Minibinder variants against a Flavobacteriaceae recombinase domain-containing protein

The target is a recombinase domain-containing protein from Flavobacteriaceae, or possibly one domain of it.

Target sequence: MITETEQKQLKLLFNGHYTEDVLKILNDKNIRNRNGKPHSAPYIRMVFQGIRNNSDIEAAIWQLAEKKKQALAWKKLQKSKVFNNNTLR

Starting binder sequence: SDFEAELDAAPEEDLPRIFKNYLSNNPDADPDEAARIFARVVRRAEGGDASDAGINDSYITSVLDRYFQ

The predicted pose of the binder on its target:
């Protein structure tokens, strides 16, 4: 279950926008609800908010978090190369 | 029905607790249906269209975000 502290940190990392990205991860892994349909946006929200436990959805949320952190690290590295390296031309 | 009636009778501040307790006490209940019922009660309290067409995933998500952040 995602803790309240983790929810706060994840909200900052995702800038409040995660449901579509999480659903894409689940669909790419062919993870469905118990009726064989894609998980709903409200249910993904309920898992994030700690209302329900679901290990597959929680894993997808953490996978998205890792993806976002890697993108931020890449962006910081590119900015460092541009602004901290002397460009001779 | 008993769940919806309890929500309708309760003050707004109690709605998150009632919703979480229902889901905890009823592990076999469909969580999507429970969330729809919760949103329907909130929609009625707002004076809005509480029909199935008025209670879509976007509205349900907004209600969850309002009460559970």
């Amino acid at each position: 279950m995602i803790t309240e502290t983790e929810q706060k940190q994840l909200k900052l990392l995702f800038n409040g926008h995660y449901t579509e990205d999480v659903l894409k991860i689940l669909n790419d892994k062919n993870i469905r609800n118990r009726n064989g349909k894609p998980h709903s946006a409200p249910y993904i929200r309920m898992v994030f908010q700690g209302i329900r436990n679901n290990s597959d959805i929680e894993a997808a949320i953490w996978q998205l978090a890792e993806k976002k952190k890697q993108a931020l690290a890449w962006k910081k590295l590119q900015k460092s190369k541009v602004f901290n390296n002397n460009t001779l031309r | 029905s008993d769940f919806e009636a309890e929500l309708d009778a309760a003050p707004e501040e109690d709605l998150p607790r009632i919703f979480k307790n229902y889901l905890s006490n009823n592990p076999d209940a469909d969580p999507d249906e429970a969330a729809r019922i919760f949103a329907r009660v909130v929609r009625r309290a707002e004076g809005g269209d509480a029909s199935d067409a008025g209670i879509n995933d976007s509205y349900i998500t907004s209600v969850l975000d309002r009460y559970f952040q």

All structures and effects on binding described here are computed predictions, with no laboratory measurement behind them.

Variant 1. D30W, in the binder loop before helix 3, is predicted to bind worse than the starting design, which remains the baseline. Asp30 only grazes target Arg34, whereas tryptophan lies against target Asn33, Arg34 and Asn35. The added contact brings no benefit, and the contacts alone do not explain the drop.

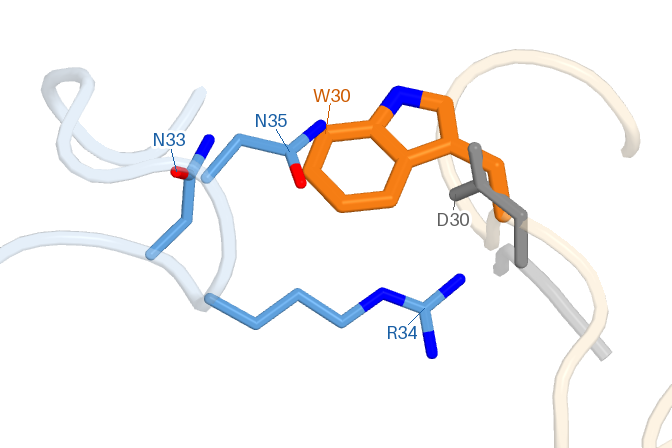
D30W beside target Asn33, Arg34 and Asn35, with the old side chain in gray, the new one in orange and target residues in blue. Each close-up shows one of several predicted models, with close polar atoms joined by dashes; a bond that most other predictions lack is treated as absent in the text.

Variant 2. K20R, in helix 2, ranks about level with the baseline. Lys20 scarcely reaches target Gly50, while the longer arginine donates a hydrogen bond to that residue's backbone. Such a bond may do little more than replace bonds to water. Lys20 stays.

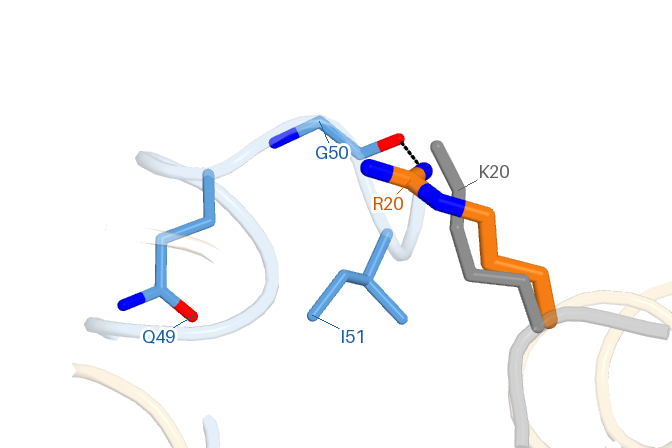
K20R with target Gln49, Gly50 and Ile51.

Variant 3. P31S, in helix 3, is predicted to bind better. Pro31 rests against target Tyr43. Serine keeps that contact, adds one with target Met46 and forms a hydrogen bond to target Arg52. The gain plausibly comes from a side chain that is still compact but offers a hydroxyl group, which proline lacks. P31S enters the baseline.

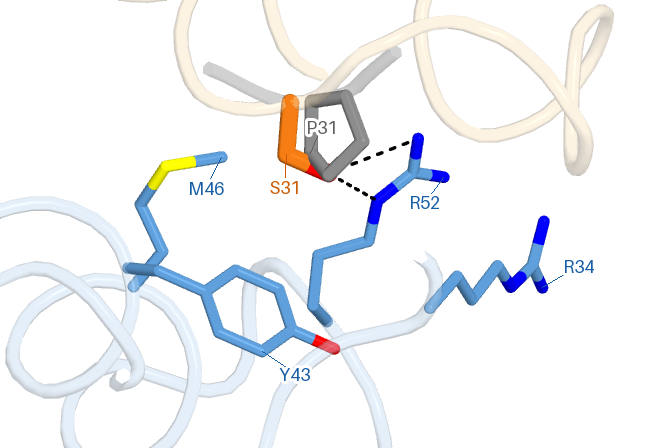
P31S among target Arg34, Tyr43, Met46 and Arg52.

Variant 4. With Q69W, at the binder's C-terminus, predicted binding is much weaker. Gln69 makes only glancing contact with target Lys11 and Gln49, and the tryptophan variant cannot be placed reliably on the target. A bulky aromatic ring may suit this polar edge poorly, although the light original contacts do not account for so large a loss. Gln69 is retained.

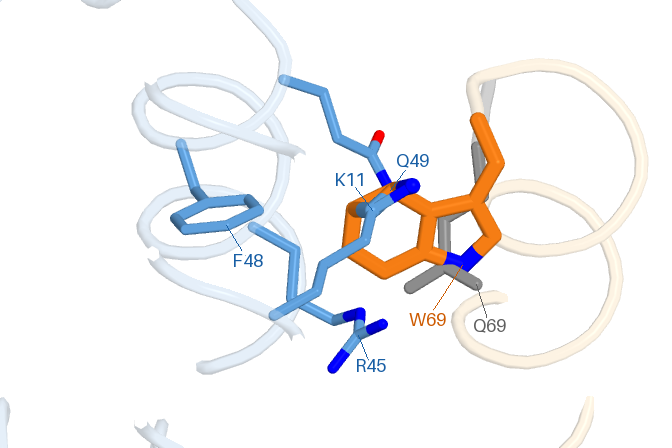
Q69W near target Lys11, Arg45, Phe48 and Gln49.

Variant 5. A45R, in binder helix 3, comes out ahead in the prediction and is carried forward. Neither alanine nor arginine makes a consistent contact with the target here, so the interface offers no direct explanation. An effect on the binder's own fold or surface charge is possible.

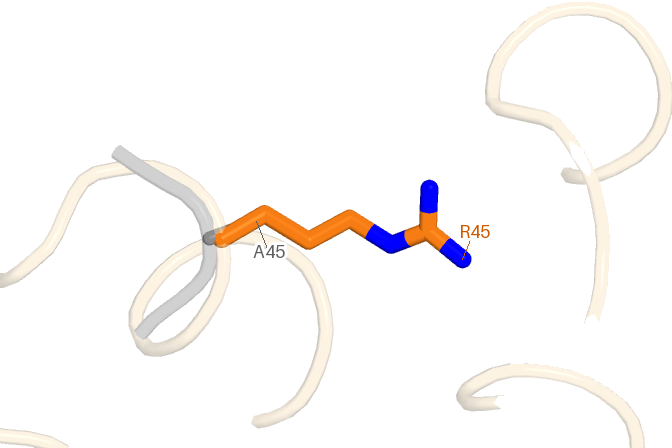
A45R on the binder, with no target residue near enough to be drawn.

Variant 6. S31D in helix 3, D65S in helix 4 and F68A in the tail together give a far poorer predicted binder. In the baseline, Ser31 contacts target Tyr43, Met46 and Arg52, Asp65 forms a salt bridge with target Arg45 and a hydrogen bond to target Gln49, and Phe68 covers target Gln49 and Ile51. The variant has no dependable binding geometry. With three interface positions altered at once, the loss cannot be assigned to one, and all three changes are dropped.

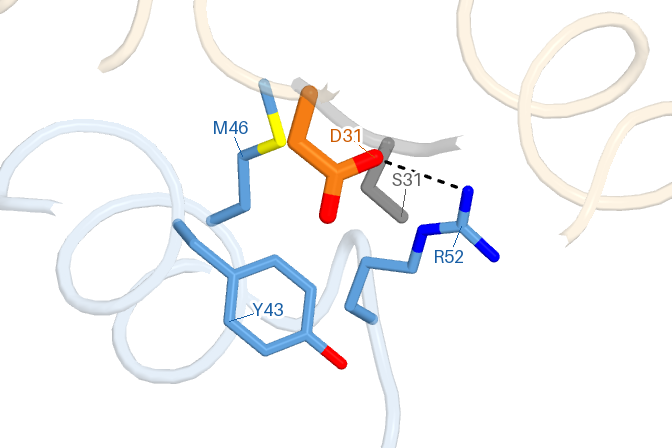
S31D with target Tyr43, Met46 and Arg52.

Variant 7. Q69S leaves predicted binding essentially unchanged. In the current baseline, the terminal Gln69 hydrogen-bonds to target Lys11, which serine only brushes. That bond appears dispensable, suggesting that the trouble with Q69W lies in adding tryptophan more than in losing glutamine. The baseline keeps Gln69.

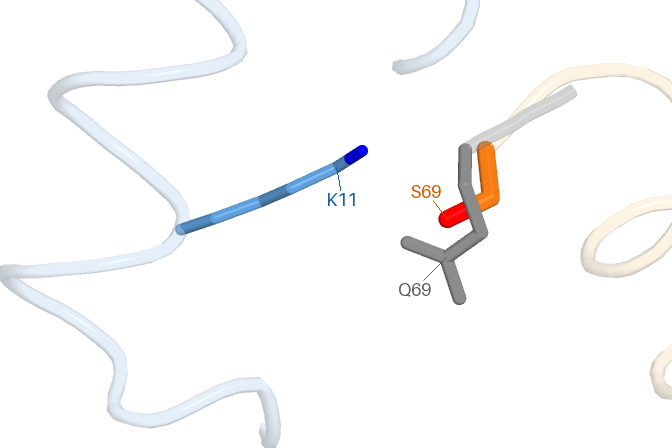
Q69S next to target Lys11.

Variant 8. R44A in helix 3, combined with T61D and Y67L in helix 4, ranks higher and becomes the baseline. Thr61 simply leans on target Arg45. Asp61 forms a salt bridge and a backbone-mediated hydrogen bond with it, and also meets target Ala41 and Pro42. Nearby, binder Leu64 trades contact with target Met46 for target Arg45, while target Gln49 loses its hydrogen bond with binder Asp65 and gains a backbone-mediated one with binder Phe68. Binder positions 44 and 67 have no persistent target contact before or after. The new charge pair is the likeliest source of the gain, but this variant does not isolate it.

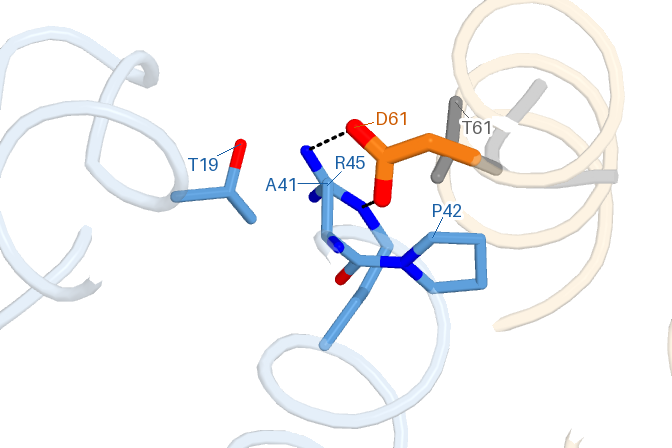
T61D with target Thr19, Ala41, Pro42 and Arg45.

Variant 9. K20R, now made on the updated baseline, again ranks about the same. Lys20 lies against target Ile51, and arginine preserves this while adding a hydrogen bond to the backbone of target Gln49. In both settings, an extra bond from this helix 2 position to the target's main chain gives no clear predicted benefit. The change is not kept.

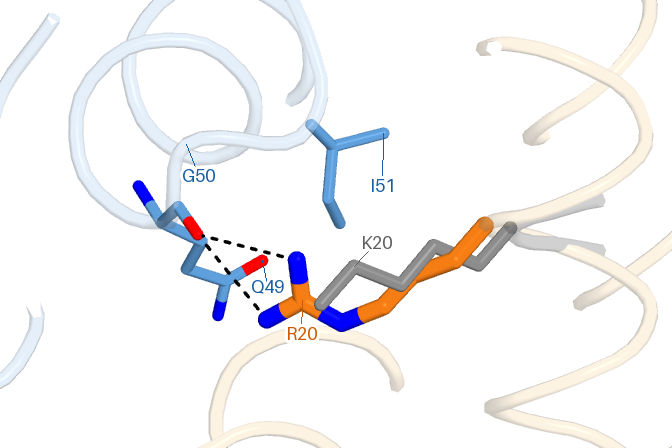
K20R alongside target Gln49, Gly50 and Ile51.

Variant 10. The reversions S31P and D61T, together with the loop change N56S, fall far behind in the prediction. Pro31 retains only target Tyr43, giving up Met46 and Arg52, and Thr61 touches target Arg45 without a salt bridge. Binder Asn26 and Ala29 lose their backbone hydrogen bonds with target Arg52, and binder Leu23 leaves target Ile51. The earlier links from Leu64 to target Met46 and from Asp65 to target Gln49 return but do not compensate. Position 56 has no stable target contact in either form, so the reversions are the probable cause, in unknown shares. The baseline stands.

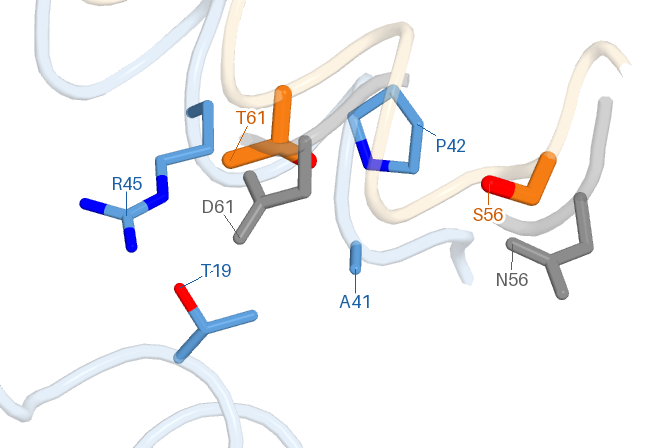
D61T and N56S with target Thr19, Ala41, Pro42 and Arg45.

Variant 11. D32A, in helix 3, is predicted to bind much worse. Asp32 hydrogen-bonds to target Ser40, whereas alanine makes no lasting contact. Other links also go: binder Asn26 to target Arg52, binder Ser31 to target Tyr43, and binder Leu64 to target Gln49. Binder Phe68 does gain a backbone hydrogen bond with target Lys11. The spread of these effects suggests that Asp32 helps set the binder's orientation, and it stays in the baseline.

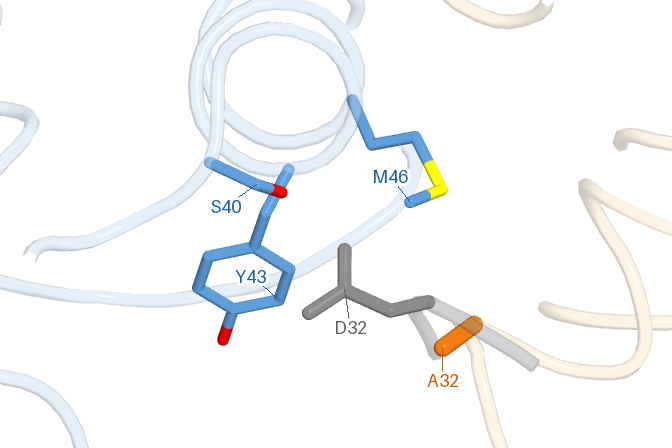
D32A near target Ser40, Tyr43 and Met46.

Variant 12. L23W in helix 2, A29F in the following loop and D32W in helix 3 rank far lower as a set and are discarded. In the baseline, Leu23 sits against target Ile51 and Arg52, both Leu23 and Ala29 make backbone hydrogen bonds with that arginine, and Asp32 bonds to target Ser40. No trustworthy complex emerges for the variant. Three large rings may crowd this region, though their separate effects are unknown.

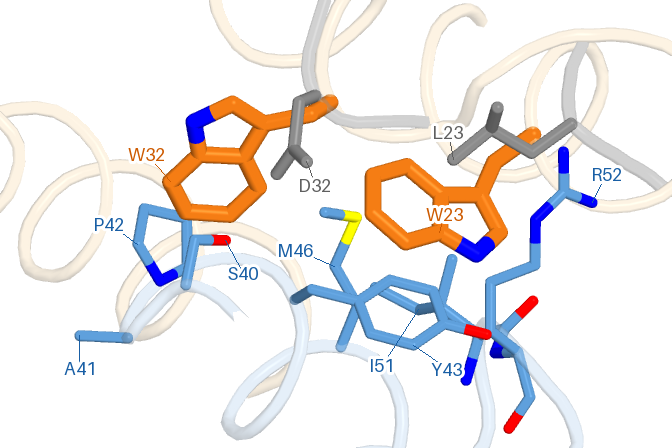
L23W and D32W laid onto the baseline's pose, with target Ser40, Ala41, Pro42, Tyr43, Met46, Ile51 and Arg52.

Variant 13. S31W, in helix 3, makes a much poorer predicted binder. Ser31 fits against target Tyr43 and Met46 while bonding to target Arg52, and with tryptophan the binder's placement becomes uncertain. The indole probably needs more room than this site offers, and it cannot accept a hydrogen bond as a hydroxyl does. Ser31 remains.

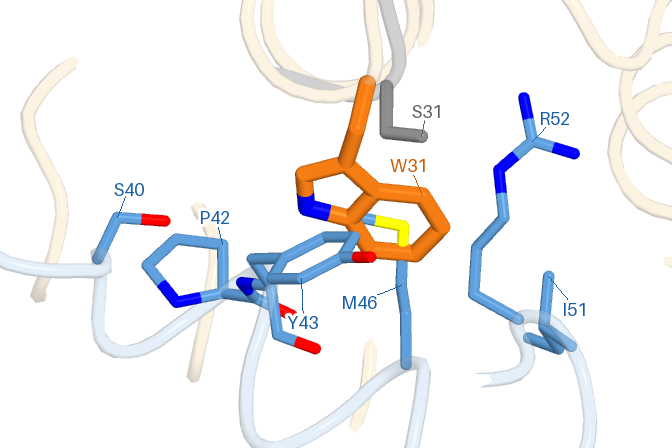
S31W laid onto the baseline's pose, with target Ser40, Pro42, Tyr43, Met46, Ile51 and Arg52.

Variant 14. With D32F, predicted binding is far weaker. Phenylalanine only skims target Ser40 and cannot replace the aspartate's hydrogen bond. Binder Ser31 loses its contact with target Tyr43, and both it and binder Asn26 lose their bonds to target Arg52. As with alanine, a lone nonpolar replacement at this helix 3 position seems to unsettle the neighbouring contacts. Asp32 is kept.

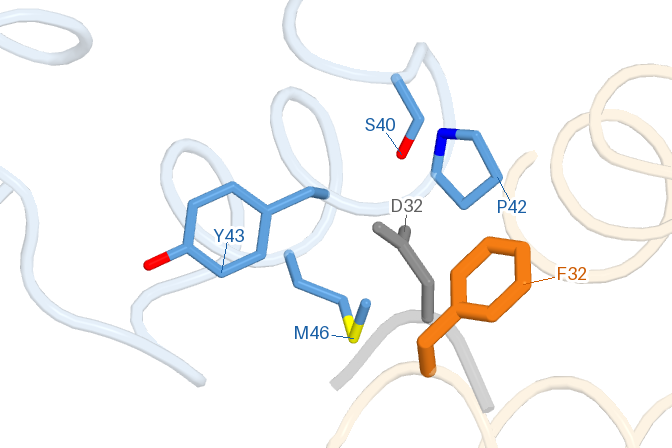
D32F beside target Ser40, Pro42, Tyr43 and Met46.

Variant 15. L64T, in helix 4, ranks far below the baseline and is not adopted. Leu64 nestles against target Pro42 and Arg45 and makes a backbone hydrogen bond with target Gln49. The threonine variant finds no reliable position on the target. Being shorter and more polar, threonine likely covers the proline ring and the arginine's hydrocarbon stem less well, and its branching near the backbone is also less favorable in a helix.

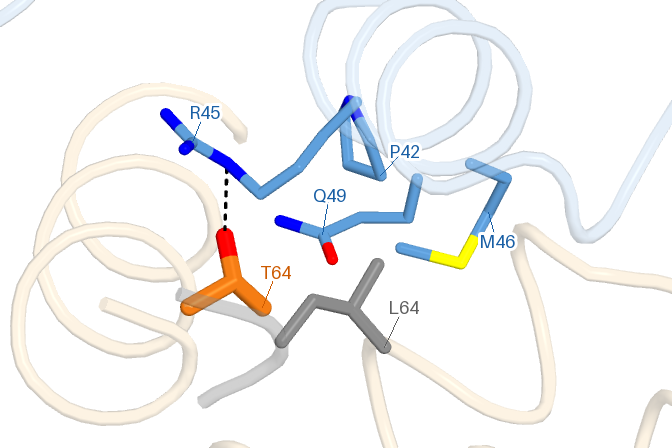
L64T with target Pro42, Arg45, Met46 and Gln49.

Variant 16. L23F in helix 2, P27A in the following loop and D32V in helix 3 come out about even with the baseline, which is unchanged. Phe23 keeps leucine's contacts with target Ile51 and Arg52 and adds target Met46. Backbone hydrogen bonds with target Arg52 disappear at binder positions 23, 26 and 29, but Ala27 forms one where proline hardly made contact. Val32 loses the bond to target Ser40, touching it and Tyr43 only lightly. Binder Ser31 gains packing against target Arg52 and binder Leu64 against target Met46, while binder Lys20 leaves target Ile51. Asp32 is thus replaceable in this combination, perhaps because the new packing compensates or because valine is better tolerated than alanine or phenylalanine.

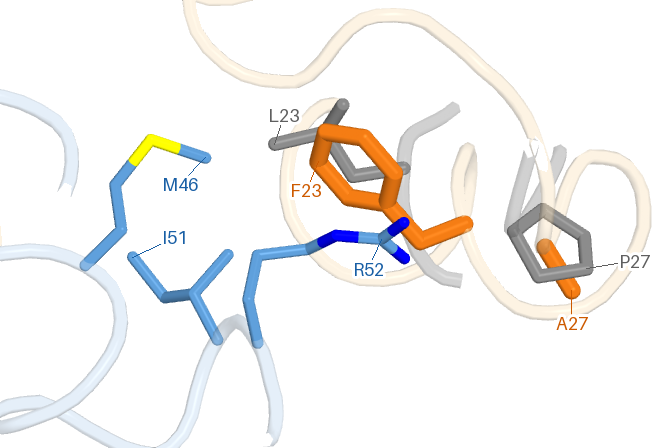
L23F and P27A with target Met46, Ile51 and Arg52.

Variant 17. L23Q, S31Y and D65Q, in helices 2, 3 and 4 respectively, are together predicted to bind much worse. No credible arrangement of the complex results. The changes put a polar group where Leu23 meets target Ile51 and Arg52, place a large ring in the Ser31 site, and remove the charge that pairs Asp65 with target Arg45. Crowding by tyrosine would agree with S31W, but any of the three could contribute. None is carried forward.

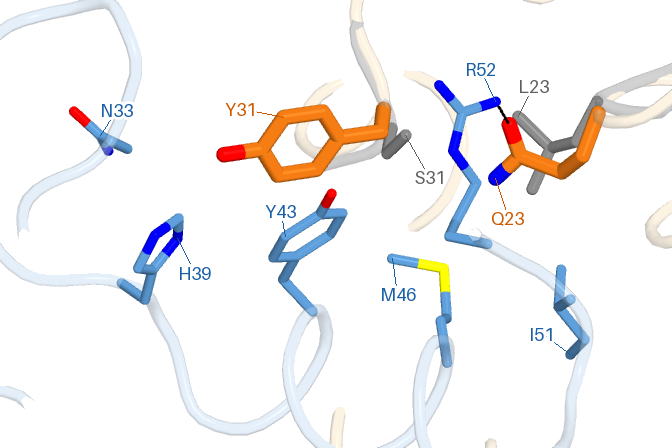
S31Y and L23Q with target Asn33, His39, Tyr43, Met46, Ile51 and Arg52.

The best design overall is variant 8, which carries P31S, R44A, A45R, T61D and Y67L. It is predicted to bind far better than the starting design, and its interface is modelled with confidence.

Final binder sequence: SDFEAELDAAPEEDLPRIFKNYLSNNPDADSDEAARIFARVVRAREGGDASDAGINDSYIDSVLDRLFQ

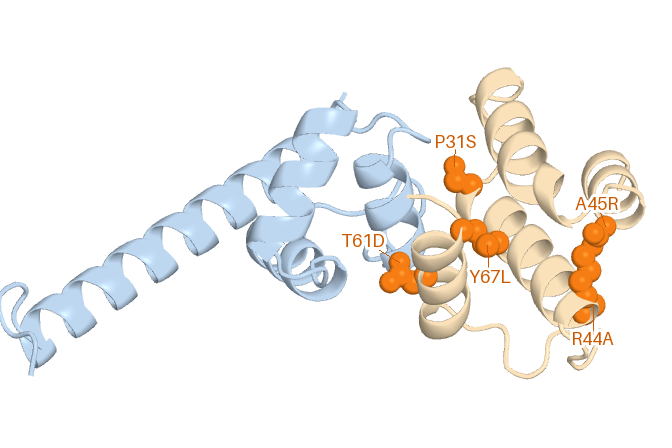
The whole final complex, with the target in pale blue, the binder in pale orange and the side chains that differ from the start as orange spheres.

The predictions favor a binder that covers target Pro42, Met46 and Ile51 with nonpolar side chains and supplies polar partners to target Arg45 and Arg52. Around target Arg52, this means a small hydrogen-bonding serine at binder position 31, supported by backbone bonds from positions 23, 26 and 29. Binder Phe19, Leu23, Ala35 and Phe68 provide the hydrophobic cover for target Met46 and Ile51. Aspartate is the best-supported choice at position 32, facing target Ser40, although valine holds level when accompanied by L23F and P27A.

Along helix 4, the favored arrangement has leucine at position 64 against target Pro42 and Arg45, flanked by aspartates at 61 and 65 that pair with the same arginine. The evidence for both aspartates comes from modelled contacts and combined changes. Arginine at binder position 45 also helps in the prediction, for reasons the contacts do not reveal.

The predictions disfavor large aromatic residues at binder position 31, tryptophan at 30 or 69, threonine at 64, and alanine or phenylalanine alone at 32. Gaining a hydrogen bond at position 20 or losing one at 69 makes little difference, so an added contact is not in itself a sign of stronger predicted binding.